Scientist: The site on this SPOR domain-containing protein from Bacteroidota mixes greasy side chains with charged ones, across helices, strands and a loop. How does a nanobody cover the grease while satisfying the polar groups beside it?

The target sequence is: MRNLNRKKVYLTIILTVFISLIGFTQQKEGIVKIETSAEIDEIIAKKKQFNKSLKKVNGYKIQLFYGNEKNSHKIKEESEALFPDISTKIIFSSPQWKVQVGNYRTRLEADRDLVEIKKEYPGAIVIASEIDIDN

The starting nanobody is: QVKLQESGGGLVQPGGSLRLSCASSVPVSSFNFIGWYRQAPGKQRELVAGIFRSGRTGYADSVKGRFTISRDDAKNTVFLQMNSLTTEDTAVYYCNAKDTGLSSYADYWGQGTQVTVSS

This is the structural model for those sequences.
Amino acid sequence: MRNLNRKKVYLTIILTVFISLIGFTQQKEGIVKIETSAEIDEIIAKKKQFNKSLKKVNGYKIQLFYGNEKNSHKIKEESEALFPDISTKIIFSSPQWKVQVGNYRTRLEADRDLVEIKKEYPGAIVIASEIDIDN
Amino acid sequence: QVKLQESGGGLVQPGGSLRLSCASSVPVSSFNFIGWYRQAPGKQRELVAGIFRSGRTGYADSVKGRFTISRDDAKNTVFLQMNSLTTEDTAVYYCNAKDTGLSSYADYWGQGTQVTVSS
């Protein structure tokens, strides 16, 4: 699992969970909150070193979208608000920008989450993918 | 082509009520999100209330308990019931809908309807 990517996801999730706890405003784009997160992320420089210790294994992810970068960011923010406990990543695979959620060791685990995810994203699909795990 | 048309805005005294409507040219249940934003003069557009595809609703803290969003799938219309209005609710209210597919994204906006709360 990526600790520094979890920090950005964690900060985004905290902001979206905070908005949900105060009210169901998860739809708010969070413009100001993202700027606040940038100040804390000054230690992101350590991300490069931490990522080298991660292991990759075969597994599954759930793909929500592929297309351009701008729309991928919109969908990532929406997904993080709807599913705060599931990690969301934007992956660039030229020329496509993809929005993918989760890191599942088994197809069954992915299919379980897909049930809830399809309620909001009917086109979501399980894909075979390398996933990150700790050493 | 998707079209959203707002109605129901107007002038109302503080403490009054208004009901906004957003009529859609396509089924409102097909959107990932449909709801209301507002923009007061000199301020950024902000989310007010919305309904997700699953029927889950959300509200901005400033309107929670006073505003109620609802969706009538048979009429292809979303409503915003606004009660206990204050002068701080004065804004142009915009209907917004988002449609996200596996390989597509669309973001639709209505023209806006003015709501003015004045004593």

Colleague: Every structure here is predicted, and each verdict on binding is computed from those structures, not measured. Numbering runs sequentially along each chain, with no antibody scheme. Each step makes swaps in the nanobody and is compared with the template, the best design so far.

Scientist: The first step is Gly50Lys, Arg53Met and Leu102Thr. Gly50 has no steady contact, and Arg53 rests on target Glu120 and Pro122. In CDR3, Leu102 packs against target Gln63, Tyr66 and Ile125, pairing backbones with Tyr66. True or false: predicted binding changes very little.

Colleague: True, so the template stays. Met53 keeps the packing and adds a backbone hydrogen bond to target Glu120. Thr102 keeps the backbone pairing but packs on target Gly123 instead, and Lys50 finds no partner. Gains and losses may cancel.

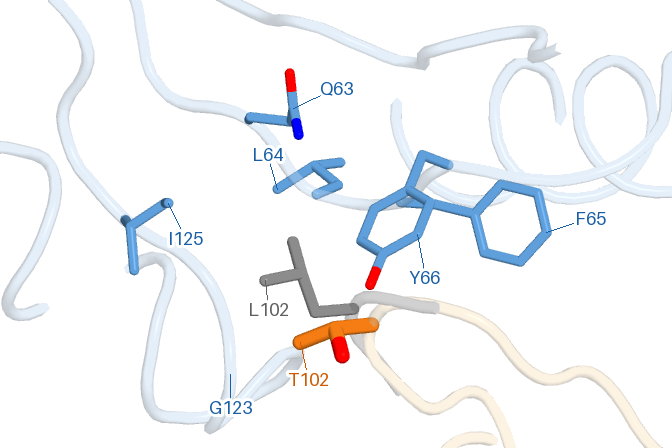
Leu102Thr near target Gln63, Tyr66, Gly123 and Ile125, with the old side chain gray, the new one orange and target residues blue. The close-ups each come from a single predicted structure, whose polar contacts are dashed; the text follows the consensus of the predictions, so the two can differ.

Scientist: Take Arg53Leu, Ser54Ala and Thr100Ile. Besides Arg53's packing, Ser54 hydrogen-bonds to target Glu120 through backbone and side chain, and Thr100 lies against target Ile75 and Tyr121. Does binding survive intact?

Colleague: Yes, and it is predicted to improve, making this the template. The pose shifts. Leu53 packs on target Glu120 and Pro122, Ala54 on Lys119 and Glu120, and both bond to Glu120 through their backbones. Ile100 meets target Ile75, while binder Asp107 loses its salt bridge to target Lys74. Nonpolar cover probably suits these surfaces, though no single swap can take the credit.

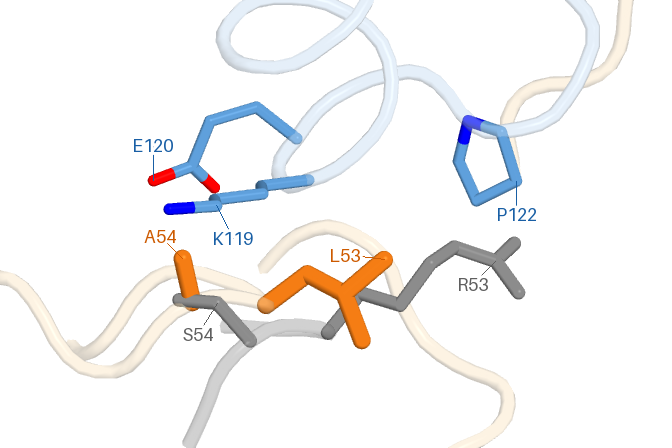
Arg53Leu and Ser54Ala beside target Lys119, Glu120 and Pro122.

Scientist: Consider Gly58His, Gly101Gln and Leu102Trp. Gly58 has no steady contact, Gly101 grazes target Leu64 and Phe65, and Leu102 sits against the target's strands. Would I regret ordering that?

Colleague: Probably; predicted binding gets far worse, with no reliable pose. Tryptophan may crowd the backbone pairing with target Tyr66, but both glycines gain bulk too.

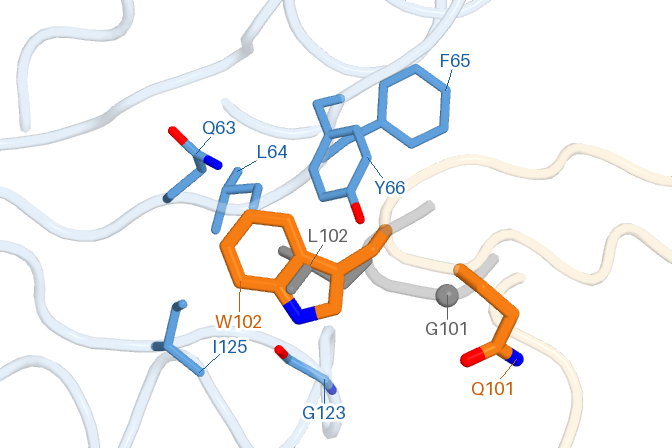
Leu102Trp and Gly101Gln overlaid on the earlier pose, near target Leu64, Phe65, Tyr66 and Ile125.

Scientist: In the template, Phe33 only brushes target Glu78, Ile100 packs on target Ile75, and Asp107 skims target Lys74. Which way do Phe33Lys, Ile100Val and Asp107Glu push binding?

Colleague: Downward, in the model. Lys33 and Glu107 form salt bridges with target Glu78 and Lys74, and Val100 still reaches Ile75. But the pose shifts, and binder Asn32, Leu53 and Ala54 all lose their hydrogen bonds to target Glu120. Lys33's new bond to that residue's backbone and the salt bridges apparently don't repay the loss.

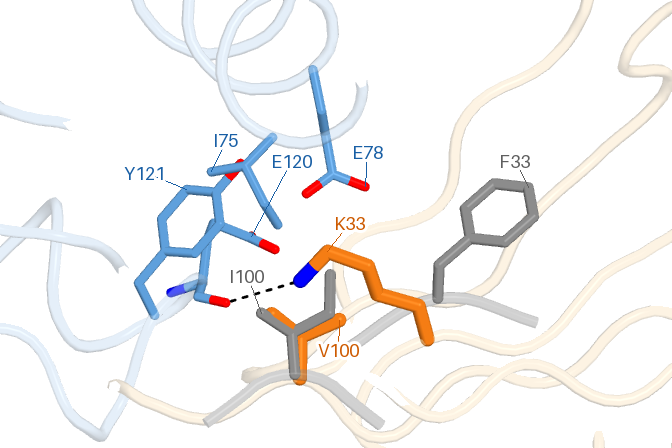
Ile100Val and Phe33Lys with target Ile75, Glu78, Glu120 and Tyr121.

Scientist: Leu53Ala trims the CDR2 side chain lying on target Glu120 and Pro122. True or false: binding hardly changes.

Colleague: False; predicted binding deteriorates sharply. Ala53 keeps the backbone bond to target Glu120, but the packing disappears and the pose moves. A methyl group seems too short to cover the proline ring and the glutamate's carbon chain.

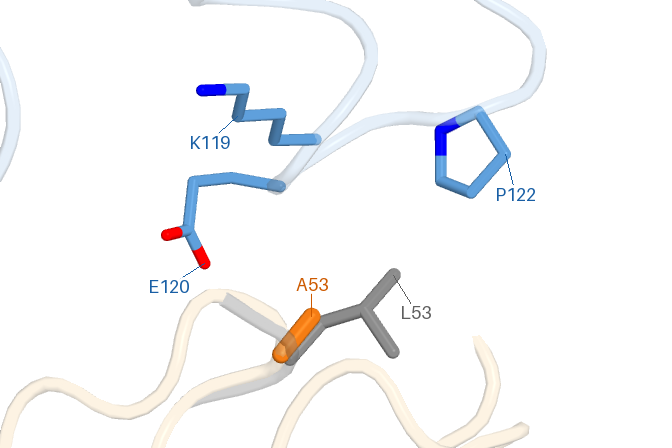
Leu53Ala beside target Lys119, Glu120 and Pro122.

Scientist: Gly101Thr adds a side chain where CDR3 just grazes target Leu64 and Phe65. Does binding come through intact?

Colleague: Yes, and the prediction improves, so Thr101 joins the template. It still hardly touches the target, but the pose shifts: binder Tyr105 gains a hydrogen bond to target Glu78, and Asp107 regains its bridge to target Lys74. Threonine allows fewer backbone conformations than glycine, so it may steady the loop.

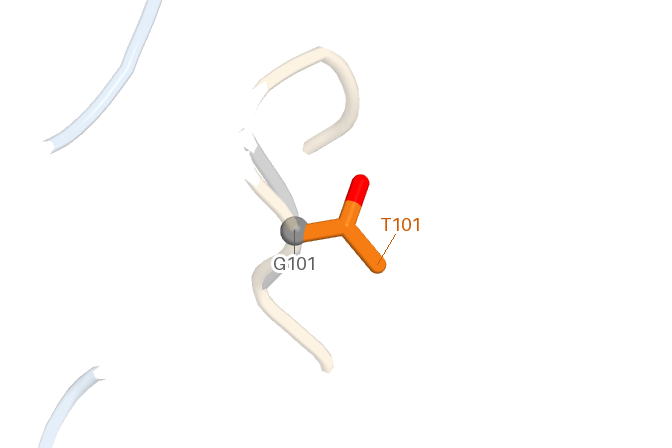
Gly101Thr, with no target residue close enough to draw.

Scientist: Asn32 in CDR1 hydrogen-bonds to the backbone of target Glu120. Leu102 now touches target Leu64 as well as its earlier partners, and Ser104 brushes target Phe65. Would I regret Asn32Glu, Leu102Ser and Ser104Gly?

Colleague: Probably; expected binding falls steeply, and no convincing pose emerges. Glutamate cannot donate a hydrogen bond as asparagine does, serine offers little packing, and glycine may loosen the loop. Any of these could contribute.

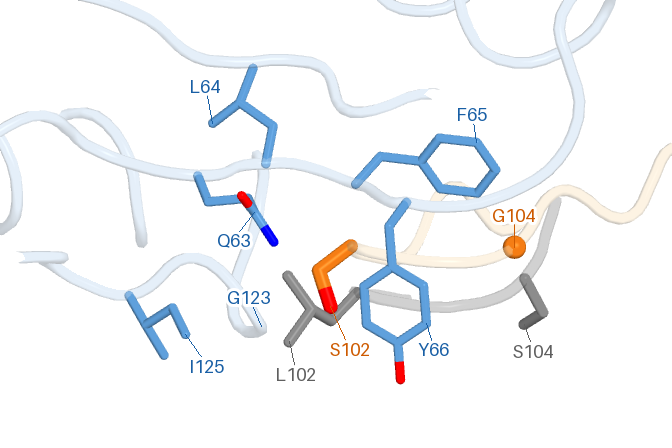
Leu102Ser and Ser104Gly overlaid on the earlier pose, near target Gln63, Phe65, Tyr66 and Ile125.

Scientist: Tyr105 packs against target Phe65, Asn71, Lys74 and Ile75, besides bonding to Glu78. In which direction does Tyr105Asp push binding?

Colleague: Far downward, by prediction, and the complex has no dependable pose. Aspartate removes the broad ring and would put a negative charge near target Glu78. Both plausibly hurt.

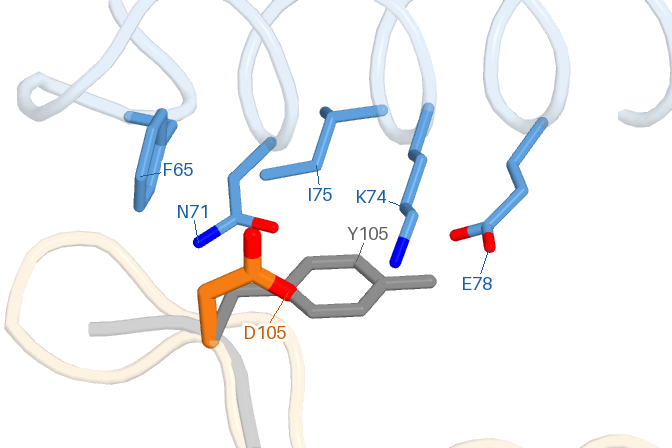
Tyr105Asp overlaid on the earlier pose, among target Phe65, Asn71, Lys74, Ile75 and Glu78.

Scientist: Now Phe52Asn, Ser104Phe and Tyr105His. Phe52 rests on target Leu82, Ser104 skims target Phe65, and Tyr105 spans that strand and the adjoining helix. True or false: binding changes very little.

Colleague: False; modelled binding is much poorer, with no trustworthy placement. Two aromatic contacts go to smaller, more polar groups, and a ring at 104 apparently can't compensate.

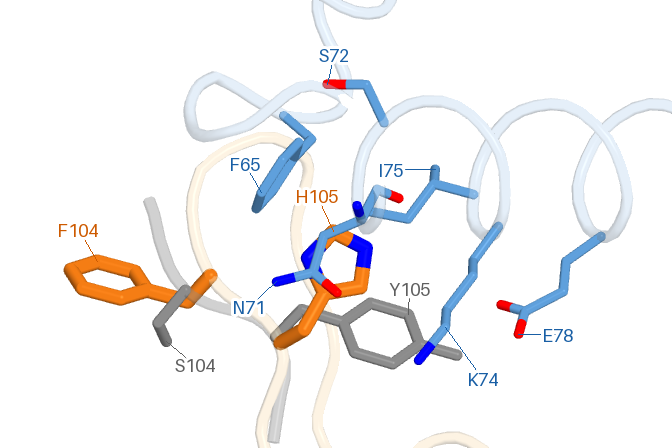
Tyr105His and Ser104Phe overlaid on the earlier pose, near target Phe65, Asn71, Lys74 and Ile75.

Scientist: Asp99 is in CDR3 and has no steady target contact. Does binding survive Asp99Gln?

Colleague: Yes, it is predicted to be about the same, and the template keeps Asp99. Glutamine finds no partner either, so this charge seems to matter little.

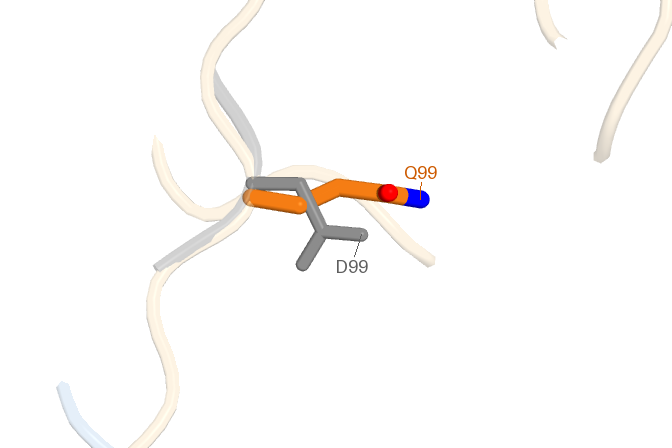
Asp99Gln, with no target residue within drawing range.

Scientist: Phe52 covers target Leu82, Leu53 covers target Glu120 and Pro122, and Ser103 lies against target Tyr66. Are Phe52Ile, Leu53His and Ser103Leu an order I'd regret?

Colleague: Probably; computed binding drops a long way. Without a credible pose, I can't assign blame. Three packing residues change shape together, and staying greasy at 52 doesn't save the combination.

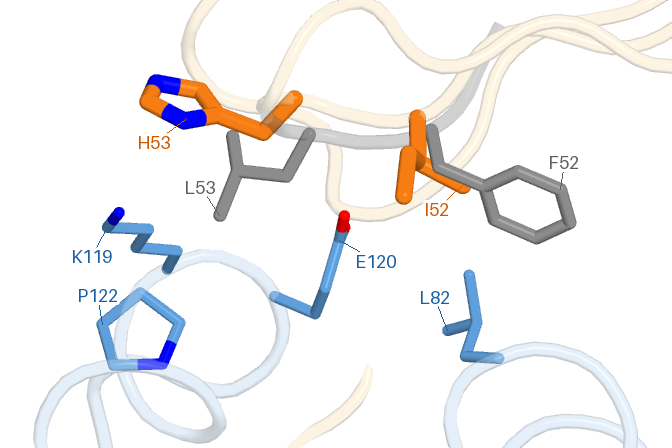
Phe52Ile and Leu53His overlaid on the earlier pose, beside target Leu82, Glu120 and Pro122.

Scientist: Tyr105Arg replaces the ring that covers target Phe65 and Ile75 and bonds to Glu78. Which way does binding go?

Colleague: Sharply downward in the prediction. Arg105 forms a salt bridge with target Glu78 and still touches Asn71 and Lys74, but leaves Phe65 and Ile75. The pose shifts, costing binder Leu53 its packing and Arg56 its backbone-directed bond to target Leu82. Since both charges fare badly here, the ring's nonpolar cover is probably what counts.

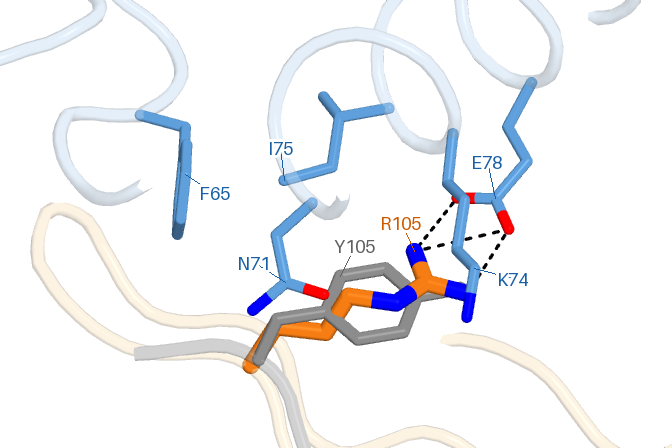
Tyr105Arg among target Phe65, Asn71, Lys74, Ile75 and Glu78.

Scientist: Take Ala54Lys, Ser103Trp and Asp107Gln. Ala54 sits against target Lys119 and bonds to Glu120, Ser103 touches target Tyr66, and Asp107 bridges to target Lys74. True or false: little changes.

Colleague: False; predicted binding is far weaker, and the model can't settle on a pose. Two small contact residues become bulky, one bringing positive charge beside target Lys119, while the salt bridge loses its acid. The causes can't be separated.

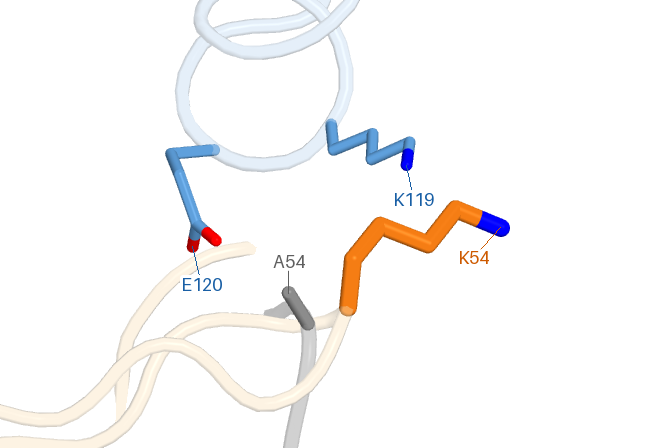
Ala54Lys beside target Lys119 and Glu120.

Scientist: Asn32 bonds to target Glu120's backbone, Ser104 brushes target Phe65, and Tyr105 packs beside it. Does binding withstand Asn32Asp, Ser104Thr and Tyr105Arg?

Colleague: No, it weakens greatly in the model, leaving no reliable pose. Arg105 alone is already costly, so this says little about the other two, although aspartate also lacks asparagine's hydrogen-bond donor.

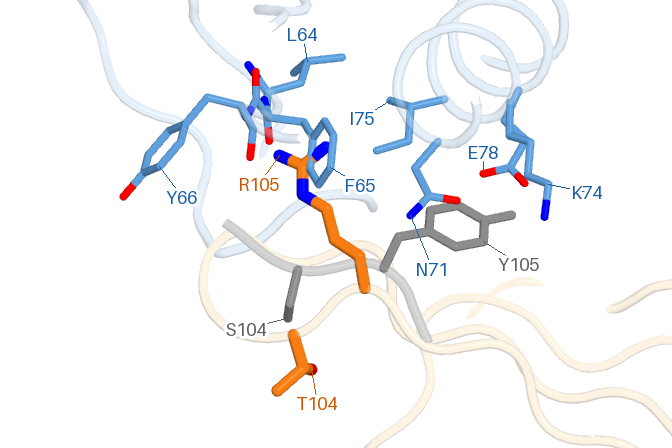
Tyr105Arg and Ser104Thr overlaid on the earlier pose, near target Phe65, Tyr66, Ile75 and Glu78.

Scientist: Leu53Asn puts an amide of similar size where leucine covers target Glu120 and Pro122. Would I regret it?

Colleague: Probably; predicted binding is much worse. Asn53 keeps the backbone bond to target Glu120, packs on it and Lys119, and adds a hydrogen bond to Lys119's backbone. Yet it leaves Pro122, as alanine does. Arginine, methionine and leucine all reach that proline, which suggests that covering it matters more than an extra polar contact.

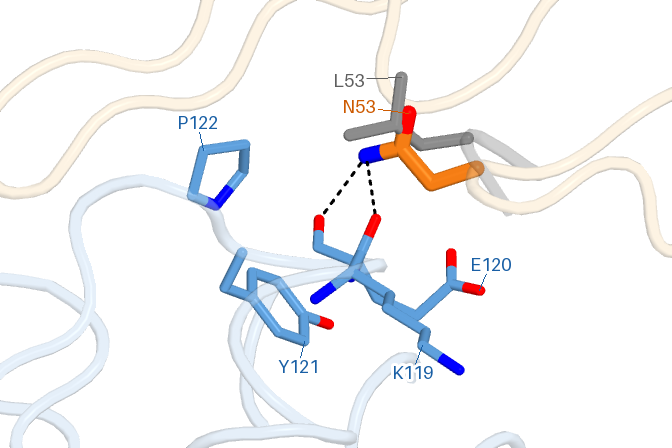
Leu53Asn beside target Lys119, Glu120, Tyr121 and Pro122.

Scientist: Ile100 now packs on target Ile75 and Tyr121, Ser104 grazes target Phe65, and Tyr105 lies over Phe65 and the helix. Where do Ile100Leu, Ser104Arg and Tyr105Trp push binding?

Colleague: Well down, as computed, with no convincing pose. The swaps at 100 and 105 look conservative, but they change branching and ring size, which a snug fit may not tolerate. Arg104 could equally be responsible.

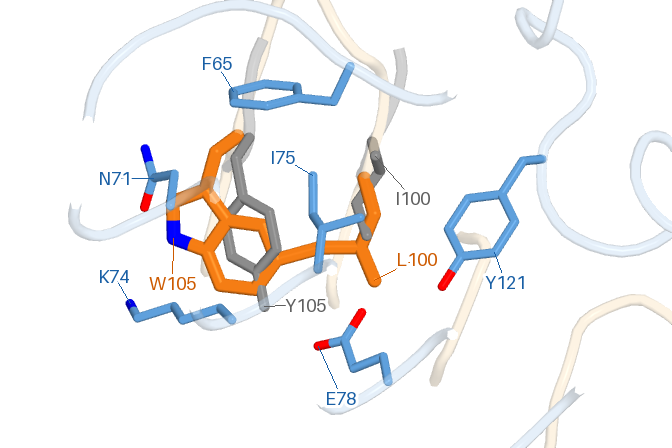
Tyr105Trp and Ile100Leu overlaid on the earlier pose, near target Phe65, Ile75, Glu78 and Tyr121.

Scientist: Consider Leu53Gln, Ser103Lys and Ser104Gly, whose present residues pack on target Glu120 and Pro122, touch Tyr66 and skim Phe65, respectively. True or false: binding barely moves.

Colleague: False; it is predicted to deteriorate badly, and no dependable pose remains. An amide at 53 echoes the asparagine result, though the two CDR3 swaps may contribute.

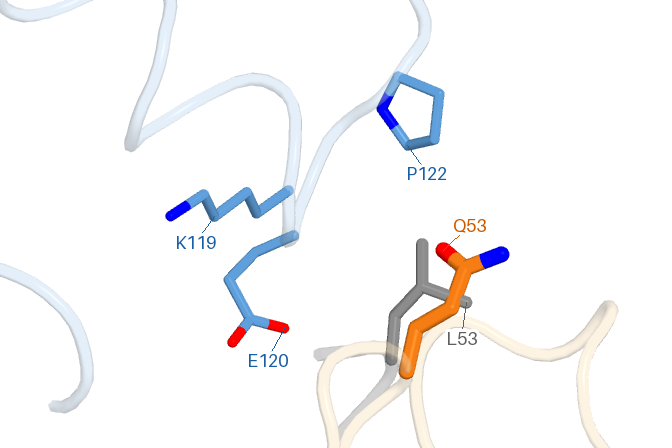
Leu53Gln overlaid on the earlier pose, beside target Lys119, Glu120 and Pro122.

Scientist: Phe33 and Gly58 have no steady contact in this template, and Lys98 only brushes target Glu78. Does binding survive Phe33Lys, Gly58Lys and Lys98Ile intact?

Colleague: Yes, and predicted binding improves, so all three enter the template. Lys33 forms a salt bridge with target Glu78, while Lys58 and Ile98 make no steady contact. Binder Tyr105 loses its bond to Glu78, and Asp107 its bridge to target Lys74. Unlike the earlier step containing Lys33, this one preserves the hydrogen bonds to target Glu120. That may explain the difference, but no variant isolates Lys33.

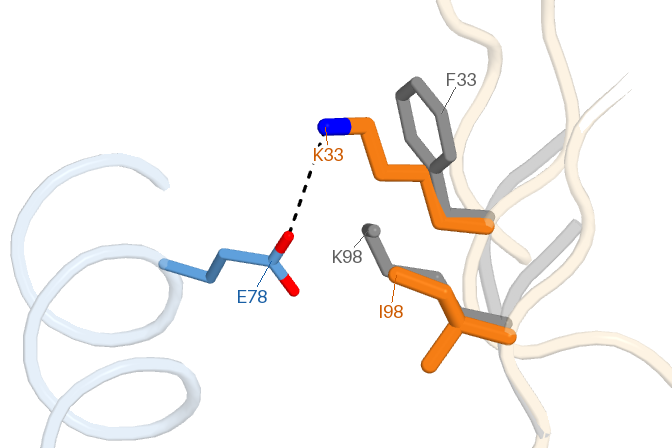
Phe33Lys and Lys98Ile with target Glu78.

Scientist: Which design comes out best overall?

Colleague: That one, which carries Phe33Lys, Arg53Leu, Ser54Ala, Gly58Lys, Lys98Ile, Thr100Ile and Gly101Thr. It is predicted to bind far better than the start, with a confidently modelled interface.

Its sequence is: QVKLQESGGGLVQPGGSLRLSCASSVPVSSFNKIGWYRQAPGKQRELVAGIFLAGRTKYADSVKGRFTISRDDAKNTVFLQMNSLTTEDTAVYYCNAIDITLSSYADYWGQGTQVTVSS

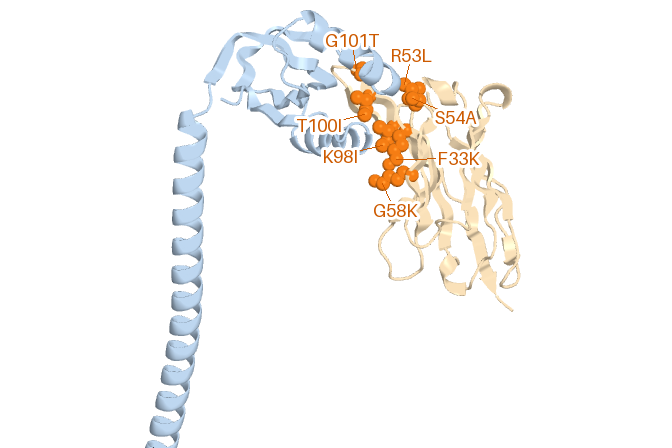
The whole final complex, with the target pale blue, the binder pale orange and side chains that differ from the start as orange spheres.

Scientist: So what does this target want from a binder?

Colleague: The predictions favor well-fitted nonpolar cover, anchored by hydrogen bonds involving backbone. The clearest cases are binder Leu53 over target Pro122 and Glu120, and Tyr105 across target Phe65 and Ile75. Binder Asn32, Leu53 and Ala54 hold target Glu120 by hydrogen bonds, and Leu102 pairs backbones with target Tyr66.

Around these, the favored design has Phe52 and Arg56 on target Leu82, Ile100 on target Ile75, a small Ser103 against target Tyr66, and Lys33 facing target Glu78, though none is tested alone. Threonine is preferred to glycine at 101, probably for loop shape.

The predictions disfavor shrinking 53 or giving it a short polar side chain, putting a charge at 105, and gaining salt bridges at the expense of packing or the bonds to target Glu120.